Client: The target is a DUF2283 domain-containing protein from Bacillota, or possibly one domain of it: MTRAPKIINNALTKYDKSHDVLHIFFFPELLSVDDEEFPGIVIRRAVRDDRITGITILDFSRKDEDLLNNLLPEFDFSGLHKQIIQ

The starting binder is a nanobody, numbered sequentially rather than by an antibody scheme: QVQLVESGGALVQPGGSLRLSCAASGFTFAIVYSRWYRQAPGKEREWVAGIDSDTGDTSYEDSVKGRFTISRDDARNTVYLQMNSLKPEDTAVYYCAKVTKYSETTARQYWGQGTQVTVSS

Co-folded model of the target and the binder:
């Protein structure tokens, strides 16, 4: 098993349909810094150890899943559009 | 205006030591955590070490454990990185960062300008 958590099995997700924004929370309780590390993709990282604690994806329905997988290779975004938008 | 100024970067031979300093000024909110990052040519910036401002707890990236030590001088608002047993792989621009808290789960990180460390014979 890879060290990266699977998106669906390891996270609370919230999709804001009216603004097309997906929020993914892995560790919502940990003190974190938000940084838009890629255009339209905000990464939350824990202050203590820099691990990813959350991801926010703007214009989610328009982001290519293969692009997301390339930008954030520790995660697997395949099939996420079908599960979230449906 | 918030400023973080790194110093102490130099050219050093393998096996040598350097001490980096990071002086902070202009912060109006309490600093809760201080960090060192580095960026080698052609690579992404990577976290190196951190220190909790309240507890003094330290943490390190695996490749530097046992060689690097982060420390602080609260009276001077300064954080240090002692780097021993330096290797060519440690060559990078080193950045200081400091974190302020504005909610129980959200913080902001400020960056310095960087100081160059070169390990070469």
């Amino acid at each position: 098993m890879t060290r990266a958590p699977k998106i669906i099995n390891n996270a609370l997700t919230k999709y804001d349909k009216s603004h097309d924004v997906l929020h993914i929370f892995f560790f919502p309780e940990l003190l974190s810094v938000d940084d838009e590390e890629f255009p339209g993709i905000v990464i939350r990282r824990a202050v203590r150890d820099d691990r990813i604690t959350g991801i926010t994806i703007l214009d989610f329905s328009r982001k290519d899943e293969d692009l997301l997988n390339n930008l954030l290779p520790e995660f697997d975004f395949s099939g996420l559009h079908k599960q979230i938008i449906q | 205006q918030v400023q973080l100024v790194e110093s102490g970067g130099a050219l050093v031979q393998p096996g040598g030591s350097l001490r980096l300093s990071c002086a902070a000024s202009g912060f109006t909110f309490a600093i809760v955590y201080s960090r060192w990052y580095r960026q080698a040519p052609g690579k992404e910036r990577e976290w190196v070490a951190g220190i909790d401002s309240d507890t003094g707890d330290t943490s390190y990236e695996d490749s530097v454990k046992g060689r690097f030590t982060i420390s602080r001088d609260d009276a001077r608002n300064t954080v240090y990185l002692q780097m021993n047993s330096l290797k060519p792989e440690d060559t990078a621009v080193y950045y200081c960062a400091k974190v302020t808290k504005y909610s129980e789960t959200t913080a902001r990180q400020y960056w310095g300008q960087g100081t160059q460390v070169t390990v070469s014979s």

Where is the site?

Consultant: It spans two stretches of strand and loop on the target, Pro28 to Val33 and most of Arg44 to Asp50. The structures and binding effects are all computed, not measured, and may be mistaken.

Client: The first step puts serine in place of the binder's Phe29, in CDR1. Is that likely to hurt the interaction?

Consultant: No, it is predicted to help. The starting nanobody has no reliable placement on the target, whereas this one does. Ser29 makes no lasting contact, so the contacts don't explain the gain. This becomes the best design so far.

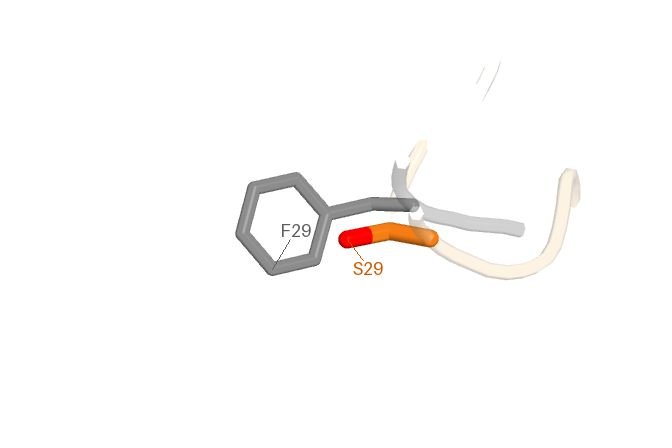
Serine (orange) in place of Phe29 (gray), with no target residue (blue in other close-ups) near enough to draw. Throughout, dashed lines are the polar contacts of just the one model drawn; the text goes by what most predictions agree on, which may be fewer bonds.

Client: Is tryptophan in place of Arg35 in CDR1, with methionine in place of Thr106 in CDR3, a downgrade from that?

Consultant: Yes, a predicted downgrade, with no dependable pose. Arg35 hydrogen-bonds to the backbone of target Ala46 and Val47 and forms a salt bridge with target Asp50, which tryptophan cannot reproduce. Thr106 only grazes the target, so losing arginine is the likelier cause.

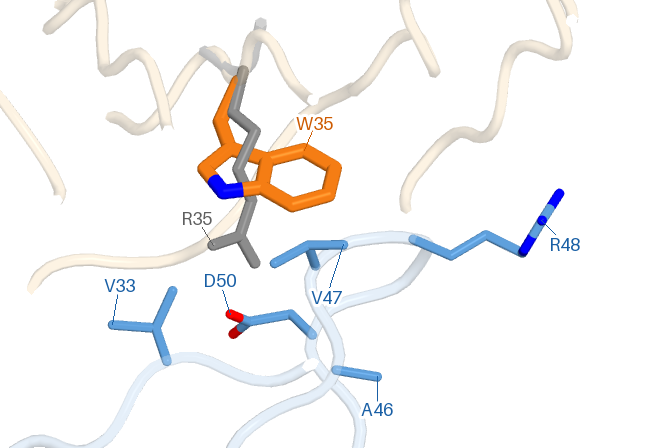
Tryptophan in place of Arg35, overlaid on the earlier pose, near target Ala46, Val47 and Asp50.

Client: Gain, loss or neutral: phenylalanine in place of Tyr33 in CDR1, with arginine in place of Ser59 in CDR2?

Consultant: Neutral in the predictions, so neither is kept. Either ring rests against target Val47 and Arg48. Arg59 trades serine's hydrogen bond to the target's Arg48 backbone for packing against Arg48 and Asp49, bringing two positive charges together. Binder Tyr37 and Trp47 also lose contacts.

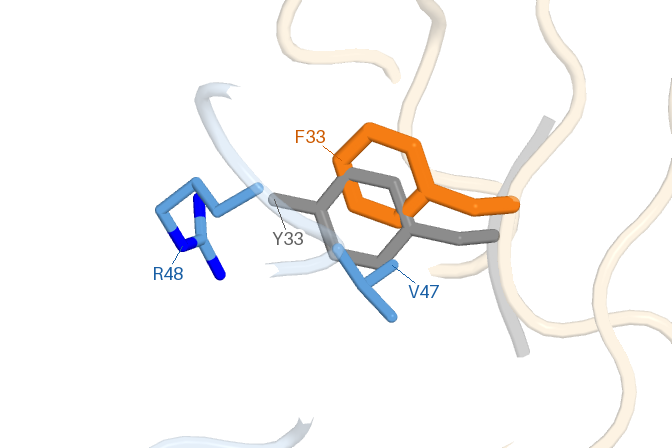
Phenylalanine in place of Tyr33, beside target Val47 and Arg48.

Client: Is binding worse or better with phenylalanine in place of Arg35 and leucine in place of CDR3's Thr105?

Consultant: Far worse, as modelled, with no convincing placement. Thr105 lies against target Glu29 and hydrogen-bonds through its backbone to target Ser32 and Arg44. Leucine could in principle keep those bonds, while phenylalanine cannot supply arginine's, though either mutation may contribute.

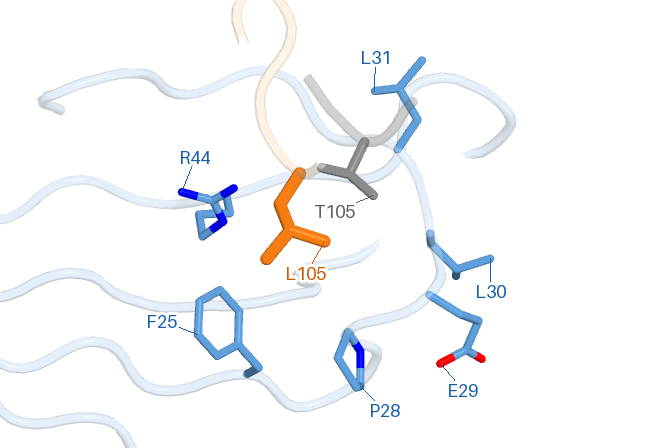
Leucine in place of Thr105, near target Pro28, Glu29 and Arg44.

Client: Is binding lower or higher with tryptophan in place of Tyr33 and glutamate in place of Ser59?

Consultant: Higher, by prediction, and both carry forward. Tryptophan offers target Val47 and Arg48 a broader ring, while glutamate replaces the bond to that arginine's backbone with a salt bridge. Binder Lys101 also settles against target Leu31. The mutations' shares cannot be separated.

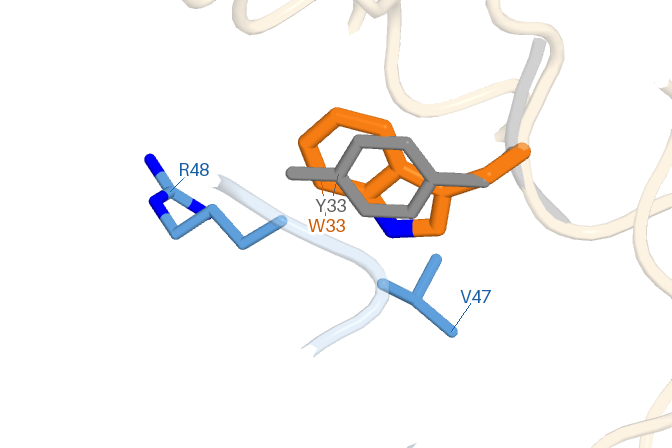
Tryptophan in place of Tyr33, beside target Val47 and Arg48.

Client: Would aspartate in place of both Trp33 and Glu59 hurt?

Consultant: Yes, it is expected to hurt badly. Asp33 only brushes target Val47, and Asp59 makes no stable contact, perhaps being too short to bridge to target Arg48. Binder Arg35 also loses several contacts, including its salt bridge.

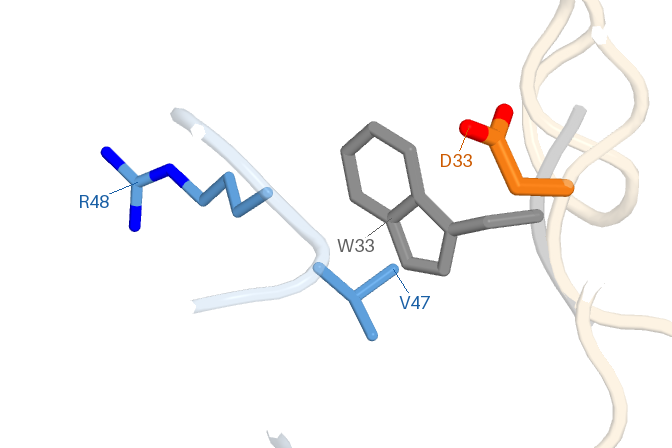
Aspartate in place of Trp33, with target Val47 and Arg48.

Client: Should glycine in place of Ala107, in CDR3, count as a downgrade?

Consultant: Yes, a large predicted downgrade, leaving the pose uncertain. Ala107 touches target Leu31 and pairs backbone to backbone with target Ser32. Glycine removes the methyl group and adds flexibility, which may unsettle the loop in this particular design.

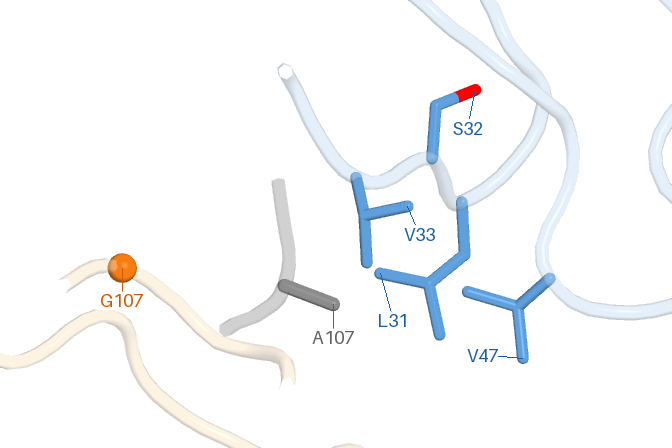
Glycine in place of Ala107, overlaid on the earlier pose, near target Leu31 and Ser32.

Client: How would you label lysine in place of Arg35, with threonine in place of CDR2's Asp57?

Consultant: A computed loss. Lysine keeps the contacts with target Val47 but misses Ala46 and Asp50, suggesting that charge alone cannot replace arginine's branched hydrogen-bonding group. Threonine also gives up Asp57's salt bridge to target Arg48, so both may cost something.

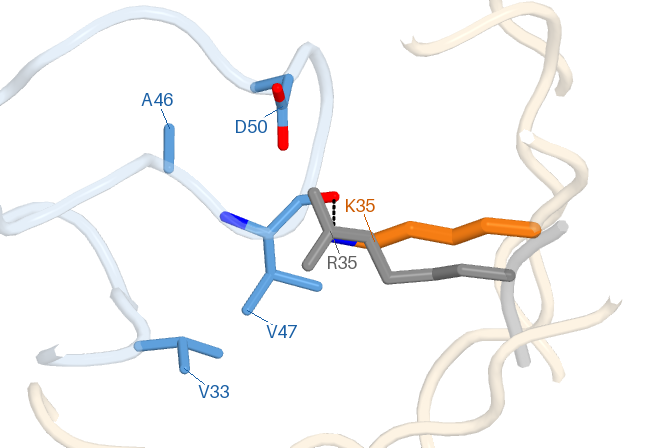
Lysine in place of Arg35, with target Ala46, Val47 and Asp50.

Client: Worse or better with serine in place of Glu59 and glycine in place of Ala107?

Consultant: Better, the predictions say, making this the best design so far. Ser59 regains its hydrogen bond to the target's Arg48 backbone and packs there too. Gly107 loses target Leu31 but keeps the bond to Ser32. Binder Val99 now meets target Val33, and binder Thr106 hydrogen-bonds to target Arg44. Glycine thus fares far better alongside Ser59 than Glu59, a dependence the contacts don't explain.

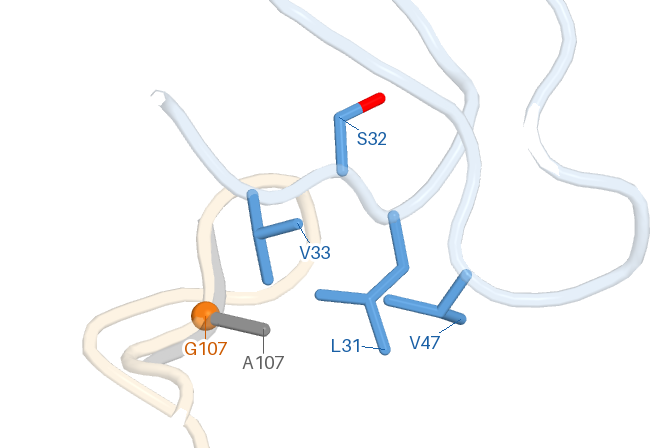
Glycine in place of Ala107, with target Leu31, Ser32 and Val33.

Client: Is binding lower or higher with serine in place of Thr106?

Consultant: Neither; it is predicted to be essentially the same. Both residues hydrogen-bond to target Arg44, so threonine's extra methyl seems unimportant. Thr106 stays.

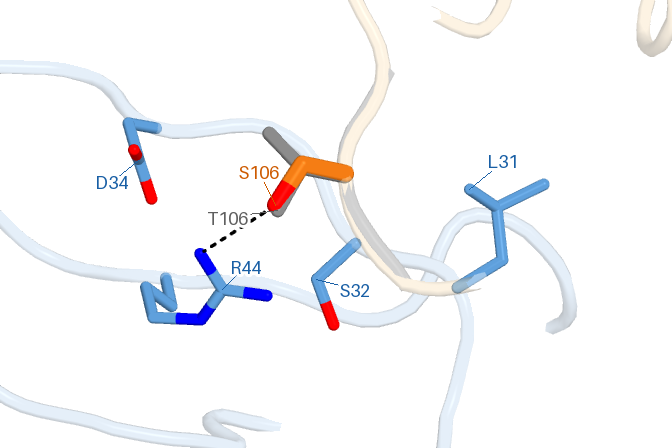
Serine in place of Thr106, near target Ser32 and Arg44.

Client: Is arginine in place of Ser59, with threonine in place of CDR3's Val99, likely to hurt?

Consultant: Yes, severely in the modelling, which finds no trustworthy pose. Threonine puts a hydroxyl where Val99 nestles against the target's nonpolar Val33 and Val47, and arginine may repel target Arg48. Yet Arg59 is tolerated in an earlier pairing, so repulsion is unlikely to be the whole explanation.

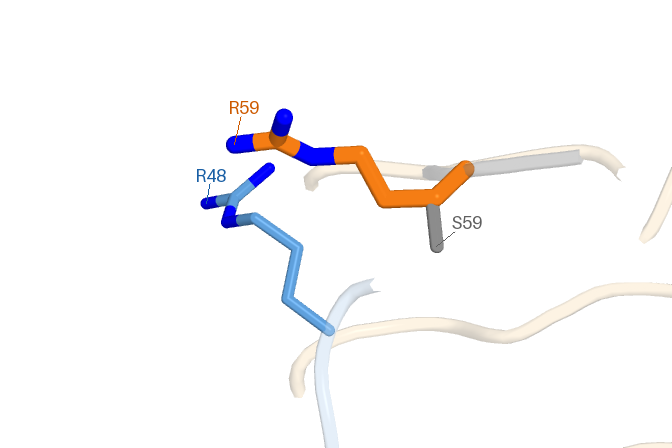
Arginine in place of Ser59, overlaid on the earlier pose, beside target Arg48.

Client: Is glycine in place of Arg35, with asparagine in place of CDR3's Arg108, a downgrade?

Consultant: Yes, a steep one as computed, without a reliable placement. Glycine has no side chain to reach target Ala46, Val47 or Asp50. Arg108 merely skims target Val33, so its replacement probably matters less.

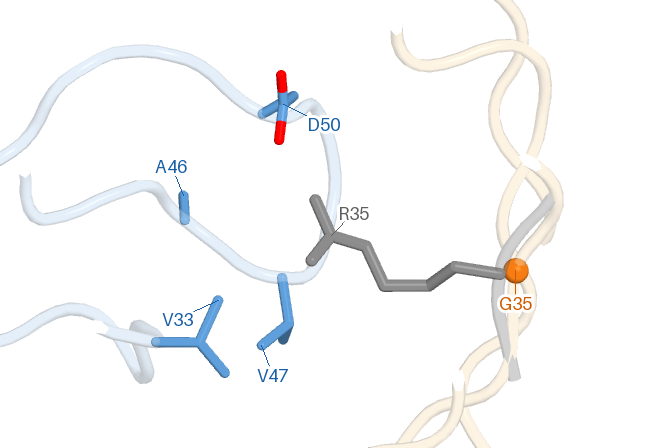
Glycine in place of Arg35, overlaid on the earlier pose, near target Ala46, Val47 and Asp50.

Client: Gain, loss or neutral for asparagine in place of Thr105?

Consultant: Neutral, by prediction. Asparagine preserves the contacts with target Glu29, Ser32 and Arg44 and adds a hydrogen bond to the target's Pro28 backbone, to no evident benefit. This position may work mainly through its backbone. Thr105 stays.

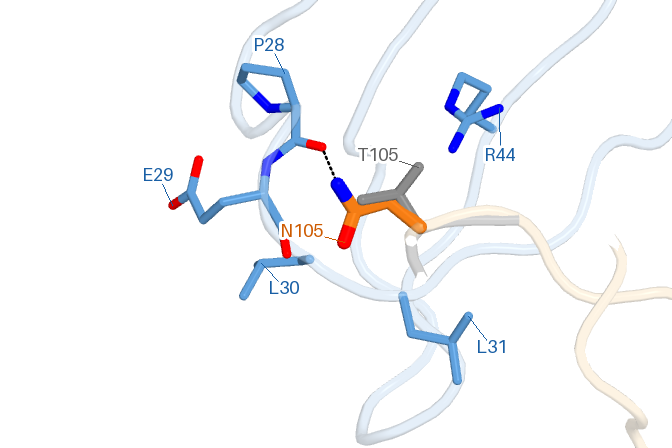
Asparagine in place of Thr105, with target Pro28, Glu29 and Arg44.

Client: Is binding worse or better with phenylalanine in place of Trp33 and leucine in place of Arg35?

Consultant: Worse, as modelled. Phenylalanine still covers target Val47 and Arg48, but leucine scarcely reaches Val47 and lacks arginine's polar bonds, probably the main cost. Binder Ser59 loses its packing, and a new salt bridge from binder Asp52 to target Arg48 doesn't compensate.

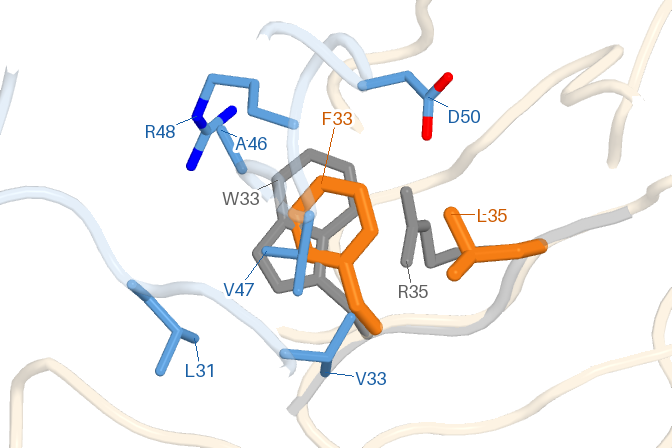
Phenylalanine in place of Trp33 and leucine in place of Arg35, near target Val47, Arg48 and Asp50.

Client: Lower or higher with glutamine in place of Arg35 and tyrosine in place of Ser59?

Consultant: Predicted binding is far lower, and no clear pose emerges. Glutamine is uncharged and cannot form the salt bridge to target Asp50, while tyrosine may fit poorly where serine bonds to the target's Arg48 backbone.

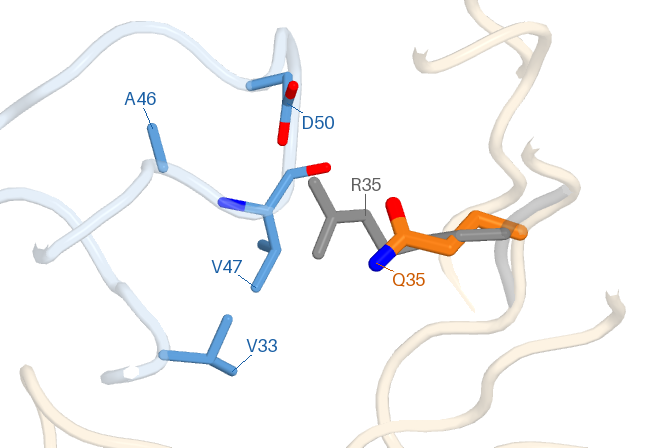
Glutamine in place of Arg35, with target Ala46, Val47 and Asp50.

Client: Would glutamine in place of Trp33, with glutamate in place of Asp57, hurt?

Consultant: Yes, it is expected to hurt greatly. Glu57 keeps the salt bridge to target Arg48. Gln33 touches target Val47 and bonds to its backbone but no longer lies against Arg48, which points to the missing ring as the likelier cause. Binder Ser59, Lys101 and Thr106 lose contacts too.

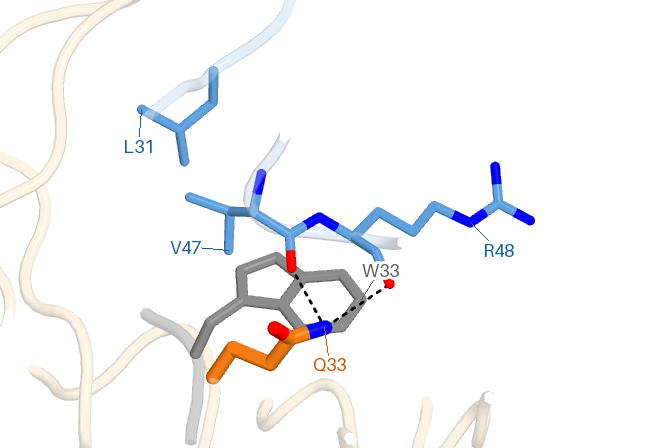
Glutamine in place of Trp33, with target Leu31, Val47 and Arg48.

Client: Which design is best overall?

Consultant: The one with serine in place of Phe29, tryptophan in place of Tyr33 and glycine in place of Ala107, with position 59 back to serine. It is predicted to bind far better than the start, with moderate confidence in its interface: QVQLVESGGALVQPGGSLRLSCAASGFTSAIVWSRWYRQAPGKEREWVAGIDSDTGDTSYEDSVKGRFTISRDDARNTVYLQMNSLKPEDTAVYYCAKVTKYSETTGRQYWGQGTQVTVSS

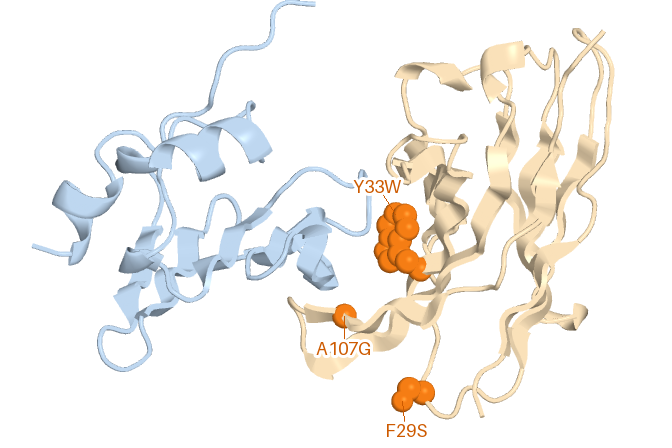
The final complex, with the target pale blue, the binder pale orange and side chains that differ from the start as orange spheres.

Client: What does this target want from a binder?

Consultant: The predictions favor arginine at binder position 35, reaching the target's Ala46 and Val47 backbone and its Asp50. Every replacement fares worse, though each comes with a second mutation. They also favor an aromatic ring at 33 over target Val47 and Arg48, with an acid at 57 and serine at 59 holding that arginine. Framework Trp47 rests on target Asp49 and Asp50.

In CDR3, they favor nonpolar Val99 against the target's two valines, and backbone pairing from 105 and 107 to target Ser32. Binder Lys101 and Gln109 add packing on target Leu31 and Val33, respectively, and small polar residues suit 105 and 106. They argue against replacing Arg35, losing the ring at 33, or combining Gly107 with Glu59, and more tentatively against a polar residue at 99.